Researcher: The target is a PadR-family transcriptional regulator from Bacillota: MNFDKNLLGGTTALLLLSLLSSQDMYGYEIIKELELRSDSSFQFKEGTLYPVLHKMENMGWLKSYLSKGDAGRERKYYQITVRGKKQLALEKEQWNVFTESVEKVVFGGQYELAR

The starting binder is an antibody Fv: VH: QVQLVQSGAEVKKPGASVKVSCKASGYSLKSNIYNWMRQAPGQGLEWMGWILPSEGVSTYADKFQGRVTFTLDTSISTAYMELSRLRSDDTAVYYCARGTLKFYGEPMEYWGQGTLVTVSS VL: DVVMTQSPLSLPVTLGQPASISCRSSQSLEYYFGYNYLHWYLQKPGQSPQLLIYLADYRASGVPDRFSGSGSGTDFTLKISRVEAEDVGVYYCMQNFLDPYTFGQGTKLEIK

In silico complex, binder last:
Amino acid sequence: MNFDKNLLGGTTALLLLSLLSSQDMYGYEIIKELELRSDSSFQFKEGTLYPVLHKMENMGWLKSYLSKGDAGRERKYYQITVRGKKQLALEKEQWNVFTESVEKVVFGGQYELAR
Amino acid sequence: QVQLVQSGAEVKKPGASVKVSCKASGYSLKSNIYNWMRQAPGQGLEWMGWILPSEGVSTYADKFQGRVTFTLDTSISTAYMELSRLRSDDTAVYYCARGTLKFYGEPMEYWGQGTLVTVSS
Amino acid sequence: DVVMTQSPLSLPVTLGQPASISCRSSQSLEYYFGYNYLHWYLQKPGQSPQLLIYLADYRASGVPDRFSGSGSGTDFTLKISRVEAEDVGVYYCMQNFLDPYTFGQGTKLEIK
Repeated sequence: MNFDKNLLGGTTALLLLSLLSSQDMYGYEIIKELELRSDSSFQFKEGTLYPVLHKMENMGWLKSYLSKGDAGRERKYYQITVRGKKQLALEKEQWNVFTESVEKVVFGGQYELAR
Repeated sequence: QVQLVQSGAEVKKPGASVKVSCKASGYSLKSNIYNWMRQAPGQGLEWMGWILPSEGVSTYADKFQGRVTFTLDTSISTAYMELSRLRSDDTAVYYCARGTLKFYGEPMEYWGQGTLVTVSS
Repeated sequence: DVVMTQSPLSLPVTLGQPASISCRSSQSLEYYFGYNYLHWYLQKPGQSPQLLIYLADYRASGVPDRFSGSGSGTDFTLKISRVEAEDVGVYYCMQNFLDPYTFGQGTKLEIK
């Protein structure tokens, strides 16, 4: 399943910061974890993901380091920073307000009638 | 509309602390984020940080880290900024401000009237 | 930190004439969906700042249409098509893209 580009683009930072808040990951792990947690609704490609990760690193939300993965291969891991965790809090707040507002417009007639 | 009413002017000695209040009243929008700014006499605006109580998170600009604390009392819709170990260059008008949460990264649409804090020996 | 640089810092203008204020950021303010996280405020004498323009080119509620914003990335402009006496004050650009949020130095608009 492929979501609209504009909708997906508006949530990418929220998804990546949320994922990396639980553990550090390298690019391939990020792609696979997003697929797993979304029941394959989010299917990122390396060409799409890495530019976003680099931009978020330049913003100071992420940092990267080299470390050995499971097979002993050197991998570039991404880690959420303190600034990134604060950005995640803002992203969550905006998303909650946005989704609640959408629901009020779409379904709010039932809520309003109860009053 | 949202109105932000701040506490009155204060005169403090170096080394003291000050606590400025910012009370929201009127019909409020869904913004939970309070920003704090200051403006030294004849100078420009400087952002001090924000508090987002719903996530239990606050951010302070590096120059104030360790000296400033933001708190919120939701029962009376009042945000507080406390600045400690005051110096003469902390003399400024302090502002609180909120947005409307209409979109991500929205600006500060509502500002308090400002609180002059004078630090003199 | 993102440095915001305004020019000019002092802007004397004849009533009824246009005015233009430049703001440059030390890095791009473009993010989600191509929006630029740059806002313009006016602080009239003795008053708190008031929002004029948000996201580079959207006019805030109640702001006269003689005010307009433009620009993207690192270069932004505020224009007043015809300056009125009530436009006197200090104009600030501000970014809330990256913490710390930062303001320009201010542009003082005066009537000649």

Where do they meet?

Modeller: On a mostly helical surface. The VH loops lie along the target from Lys86 to Glu100, while the VL loops reach target Gly10, Lys55, Met59 and Trp61. Binder residues carry VH or VL, and numbering is sequential along each chain. The structures, and every verdict on whether binding rises, falls or holds, are computed rather than measured.

Researcher: In the first round, do VL F33D and VL L98M damage the interface?

Modeller: Yes, binding is predicted to suffer. VL Phe33 originally rests against target Asn6 and Gly10, and VL Leu98 against target Met59. The variant cannot be placed reliably, so the cause stays open.

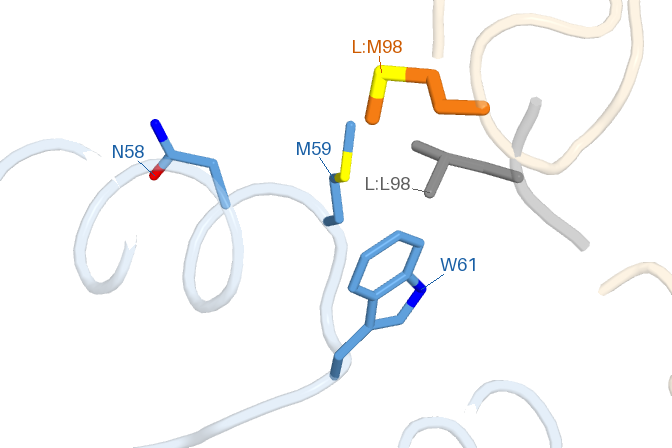
VL L98M is shown with the old side chain gray, the new one orange, and target Asn58, Met59 and Trp61 blue. Dashes in these pictures mark polar contacts in a single prediction; a bond that most other predictions lack is treated as absent in the text.

Researcher: With VH F103P and VL D99T, would the binder hold on more firmly?

Modeller: No, about as firmly as before, by prediction. The proline trades a glancing contact with target Gln94 for packing against target Phe98, and VL Thr99 gains a backbone hydrogen bond to target Arg83. These bring no net benefit, so the starting design stays.

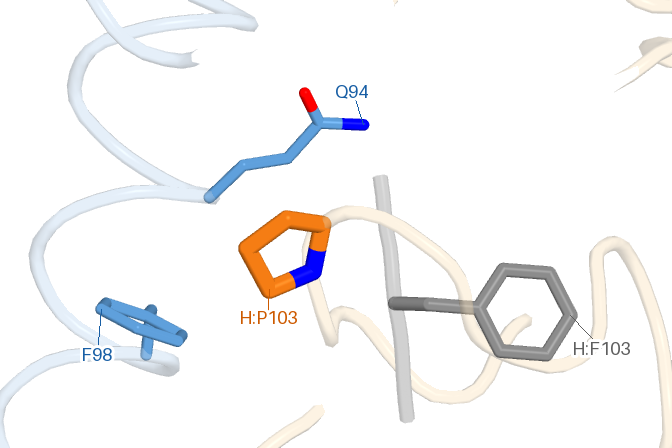
VH F103P is shown with target Gln94 and Phe98.

Researcher: What is the expected outcome of VH Y104F with VL F33D?

Modeller: Probably diminished binding in the model. Phenylalanine lacks the hydroxyl of VH Tyr104, which hydrogen-bonds to target Gln87, and aspartate replaces the ring against target Gly10 with a charge. Either could hurt, but there is no dependable structure to consult.

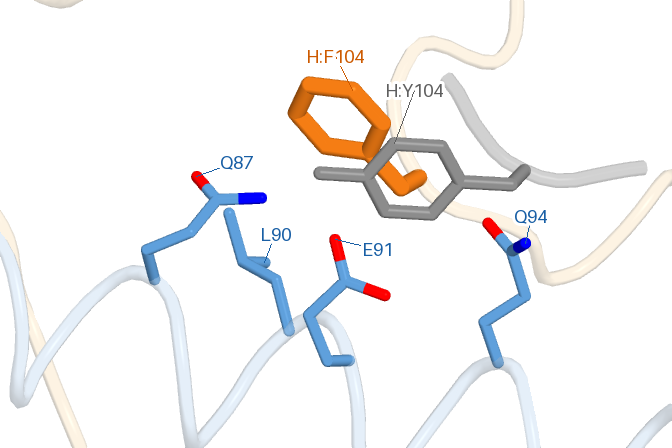
VH Y104F is shown with target Gln87, Leu90, Glu91 and Gln94.

Researcher: Are VL F33Y and VL P100D expected to enhance or reduce affinity?

Modeller: They are expected to reduce it. Tyrosine adds a hydroxyl to the ring beside target Asn6 and Gly10, while aspartate replaces a proline that only grazes target Arg83. Losing proline might loosen the loop, though the new arrangement is uncertain.

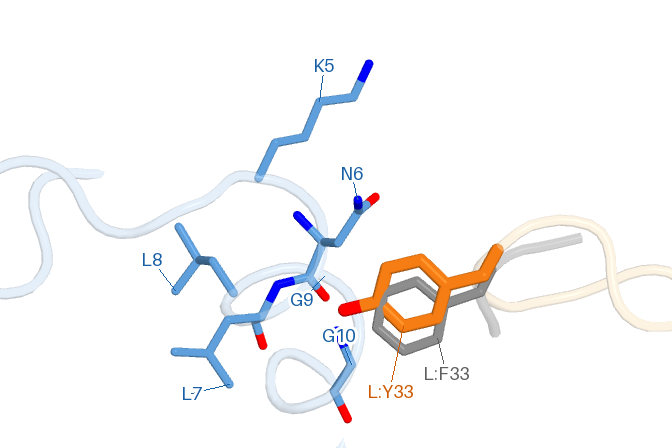
VL F33Y is laid onto the earlier design's pose, beside target Lys5 through Gly10.

Researcher: Do VL Y32F and VL D99T harm the interface?

Modeller: No, predicted binding benefits, and both carry forward. VL Tyr32 lies against target Gly9, Gly10 and Ala13 and hydrogen-bonds to target Glu91. As phenylalanine, it settles among target Thr12, Val52, Lys55, Met56 and Trp61, a largely nonpolar pocket that plausibly suits a ring without a hydroxyl. VL Tyr31 takes over the bond to target Glu91, and VL Thr99 adds a backbone bond to target Arg83. Neither substitution is tested alone.

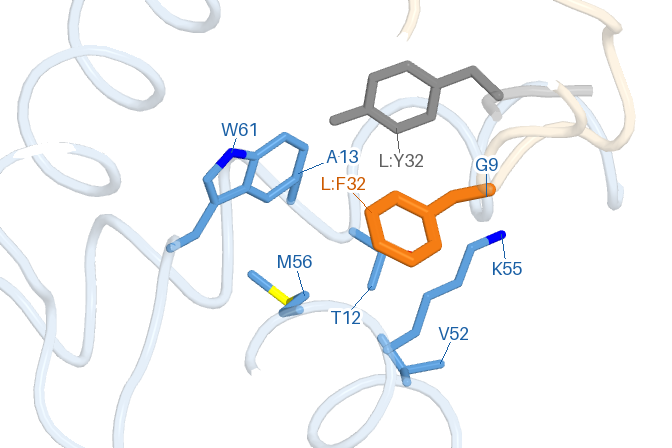
VL Y32F is shown with target Thr12, Val52, Lys55, Met56 and Trp61.

Researcher: Would adding VH K102L and VH Y104H give a firmer hold?

Modeller: Yes, a firmer one is predicted, making this the best design so far. VH Lys102 has no stable contact, whereas leucine reaches the nonpolar target Val97. The smaller VH His104 gives up the tyrosine's contacts with target Gly10 but still packs against and hydrogen-bonds to target Glu91. The pair may work by adding hydrophobic contact while preserving a polar anchor.

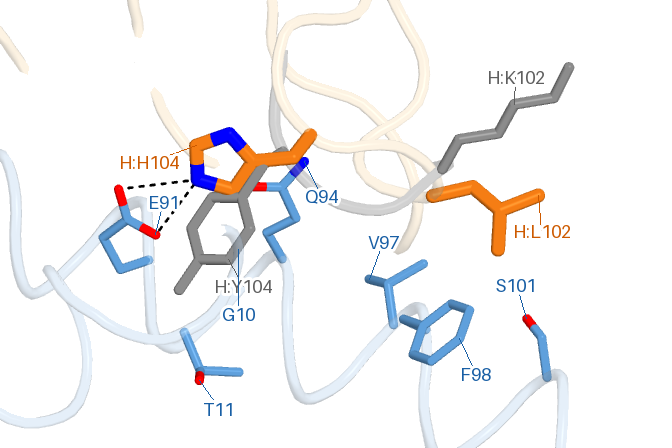
VH Y104H and VH K102L are shown with target Gly10, Glu91, Gln94, Val97 and Phe98.

Researcher: What should we expect from VH L52M with VH L101F?

Modeller: Greatly diminished binding is predicted. VH Leu52 sits against target Ala89 and Leu90, and VH Leu101 against target Glu93, Gln94 and Val97. A longer chain or a bulky ring may fit this helix face poorly, but no trustworthy pose emerges to confirm that.

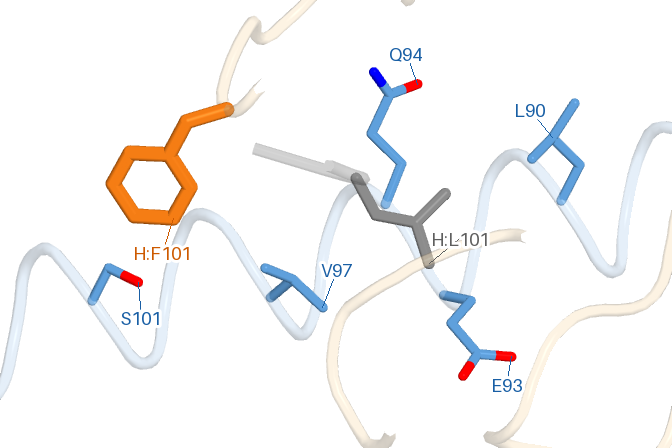
VH L101F is laid onto the earlier design's pose, with target Glu93, Gln94 and Val97.

Researcher: Is VH S54R with VH H104N affinity-enhancing or affinity-reducing?

Modeller: It is expected to be neither. Arginine keeps the backbone bond to target Glu93 and adds a salt bridge to target Glu100. Asparagine bonds to target Gln94 but loses the histidine's contacts with target Glu91. Gains and losses may cancel, and neither substitution is kept.

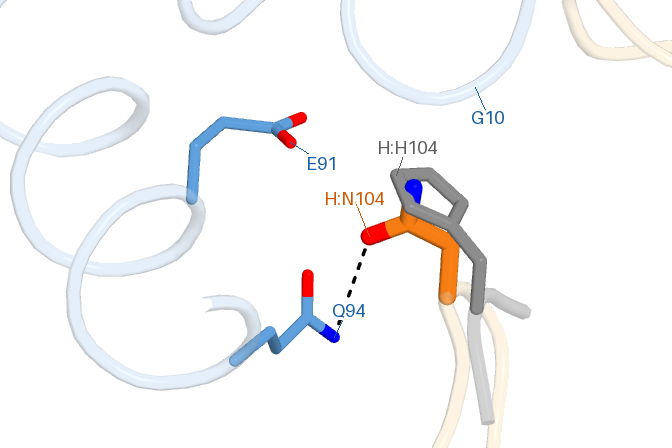
VH H104N is shown with target Gly10, Glu91 and Gln94.

Researcher: Can you tell me whether VH T59N and VL F97N damage the interface?

Modeller: Yes, modelled binding suffers. VH Asn59 makes fuller contact with target Lys86, but where VL Phe97 presses against target Lys55 and Met59, asparagine only brushes target Met59 and Trp61. VH Leu101 and VH His104 also lose some packing, so the cost may be spread across the site.

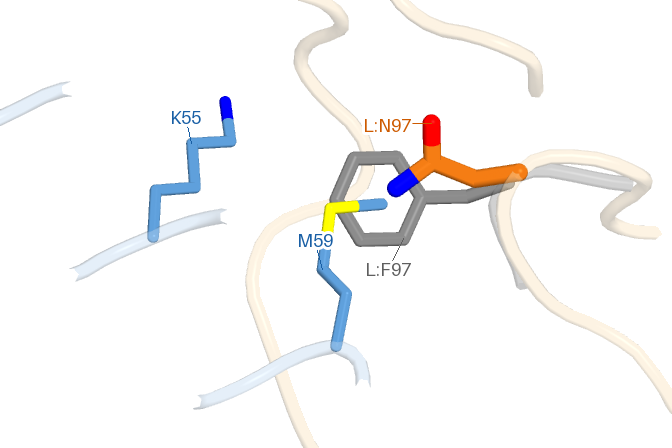
VL F97N is shown with target Lys55 and Met59.

Researcher: Would VL Y31F and VL F33P tighten the grip?

Modeller: No, it is predicted to loosen. Without its hydroxyl, VL residue 31 loses the bond to target Glu91 and moves against target Lys55, Met56 and Met59 as the binder shifts. VL Phe32 loses target Val52 and Lys55, suggesting that the rings compete for one pocket. Proline also gives up VL Phe33's contacts with target Gly9 and Val52.

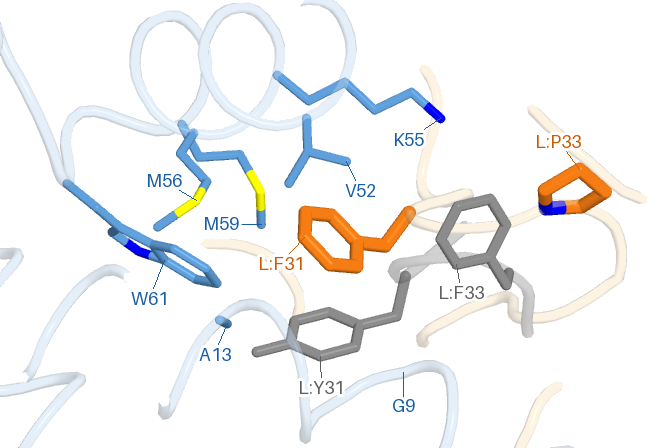
VL Y31F and VL F33P are shown with target Gly9, Val52, Lys55, Met56, Met59 and Trp61.

Researcher: What is the likely result of VH S31Y with VL Y31L?

Modeller: Much weaker predicted binding, with no reliable placement. Leucine cannot reproduce VL Tyr31's hydrogen bond to target Glu91 or its aromatic contact with target Trp61. However, the large tyrosine replacing VH Ser31, which just skims target Val97, could also contribute.

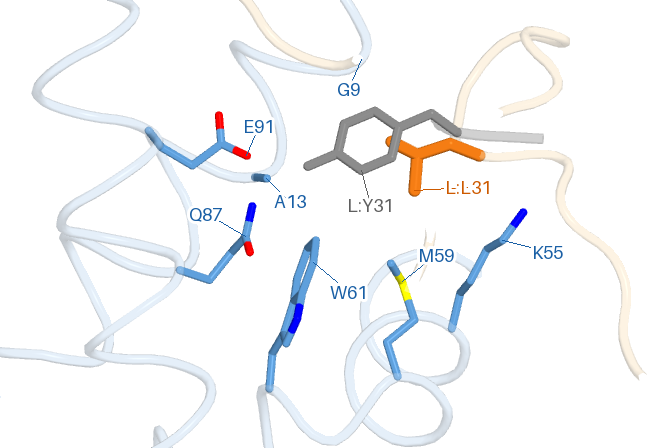
VL Y31L is shown with target Lys55, Met59, Trp61 and Glu91.

Researcher: Should VH P53L and VL F32W raise or lower affinity?

Modeller: They are expected to lower it. Leucine loses the proline's contact with target Glu93. Tryptophan leaves the pocket around target Val52 and Met56 for target Gly10 and Trp95, perhaps because it is too large. The binder shifts, and VL Glu30 loses its backbone bond to target Lys55.

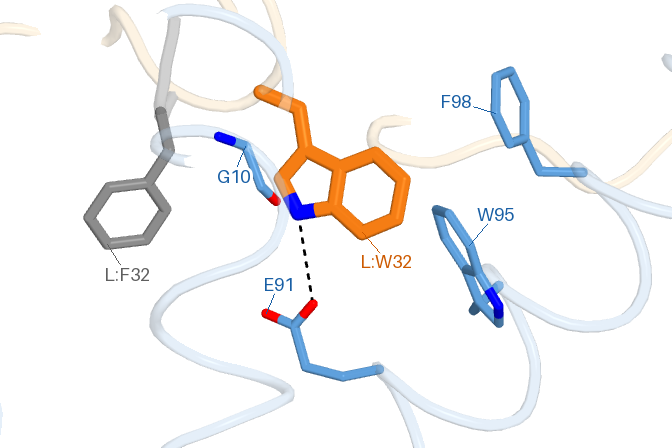
VL F32W is shown with the old binder laid onto the new pose, near target Gly10, Glu91, Trp95 and Phe98.

Researcher: Does the interface suffer with VL F33N and VL F97L?

Modeller: No, binding is predicted to benefit, and both are kept. VL Asn33 only grazes target Gly9 and Gly10, where phenylalanine packs against target Gly9 and Val52. VL Leu97 retains target Met59 but loses target Lys55, and VL Phe32 loses target Trp61. These thinner contacts do not explain the gain.

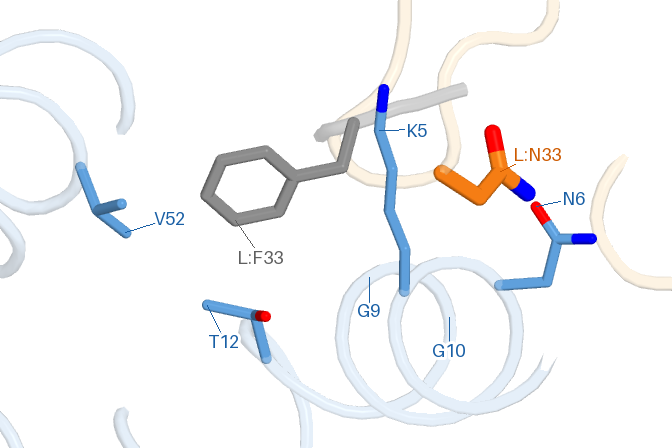
VL F33N is shown with target Asn6, Gly9, Gly10 and Val52.

Researcher: What outcome is expected for VH G105S with VL T99E?

Modeller: Binding is expected to diminish. Serine adds only a faint touch on target Gln94, and glutamate, like the threonine at this stage, merely skims target Arg83, forming no salt bridge. Packing elsewhere rearranges, with VH Pro53 and VH Leu101 losing target Glu93, possibly because replacing glycine alters the loop.

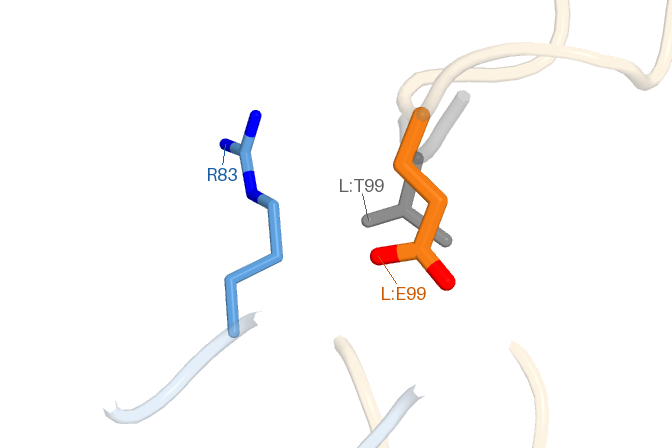
VL T99E is shown with target Arg83.

Researcher: Are VH H104N and VL N33Y enhancing or reducing?

Modeller: They are expected to be reducing. Asparagine keeps a hydrogen bond to target Glu91 but lacks the histidine's packing against target Glu91 and Gln94. Tyrosine settles against target Gly9, while VL Phe32 loses target Met59. VH H104N also appears in an earlier neutral pair, so it cannot simply take the blame.

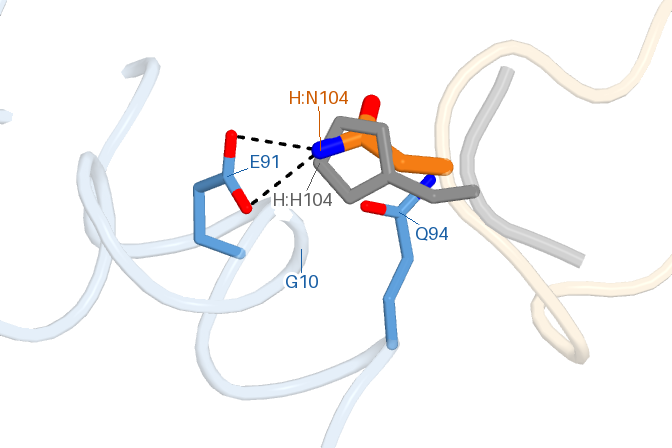
VH H104N is drawn beside target Gly10, Glu91 and Gln94.

Researcher: With VH S58T and VL L97V, would the binder hold more firmly?

Modeller: Yes, more firmly by prediction, and both carry forward. Threonine preserves the serine's backbone bond to target Lys86. Valine touches target Met59 more lightly than leucine does, and VL Phe32 regains target Trp61. A smaller neighbour may let that ring settle, although the threonine could matter too.

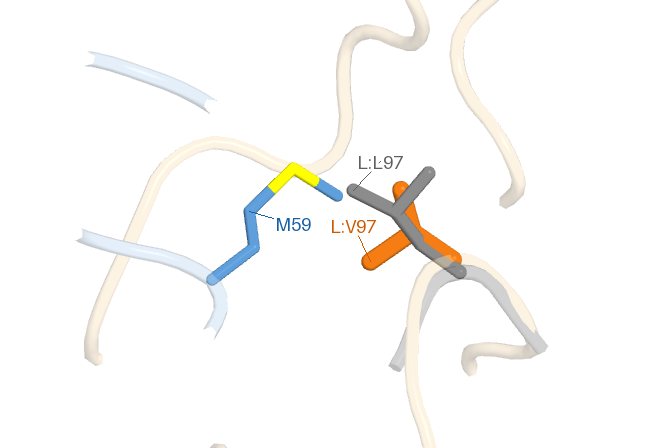
VL L97V is shown with target Met59.

Researcher: Which design is best overall?

Modeller: That one, with far better predicted binding than the start. It carries VH S58T, K102L and Y104H, plus VL Y32F, F33N, F97V and D99T: VH: QVQLVQSGAEVKKPGASVKVSCKASGYSLKSNIYNWMRQAPGQGLEWMGWILPSEGVTTYADKFQGRVTFTLDTSISTAYMELSRLRSDDTAVYYCARGTLLFHGEPMEYWGQGTLVTVSS VL: DVVMTQSPLSLPVTLGQPASISCRSSQSLEYFNGYNYLHWYLQKPGQSPQLLIYLADYRASGVPDRFSGSGSGTDFTLKISRVEAEDVGVYYCMQNVLTPYTFGQGTKLEIK

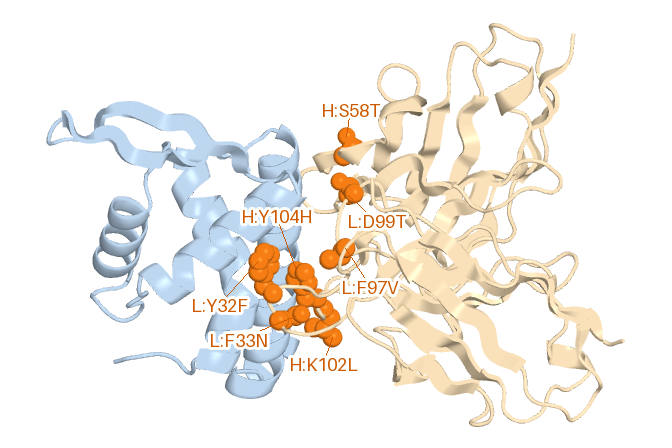
The whole final complex is shown with the target pale blue, the binder pale orange, and side chains that differ from the start as orange spheres.

Researcher: What does this target want from a binder?

Modeller: Substitutions come in pairs, so individual preferences are inferences. The predictions favor phenylalanine at VL 32, in the pocket of target Val52, Met56, Met59 and Trp61, beside a VL Tyr31 whose hydroxyl can bond to target Glu91. At VH 104 they favor histidine, which combines packing with hydrogen bonds to target Glu91 and Gln94.

Along the target helix from Ala89 to Phe98, they favor nonpolar contact from VH Trp50, Leu52, Pro53, Leu101 and Leu102. Backbone bonds from VH Ser54, VH Thr58, VL Glu30 and VL Thr99 complete the hold. Large rings seem unnecessary at VL 33 and VL 97, where asparagine and a small aliphatic residue, respectively, fare best.

They disfavor pairs that enlarge VL Phe32, strip the hydroxyl from VL Tyr31, replace VH Leu52 and Leu101 together, or introduce acidic residues at VL 33, 99 or 100.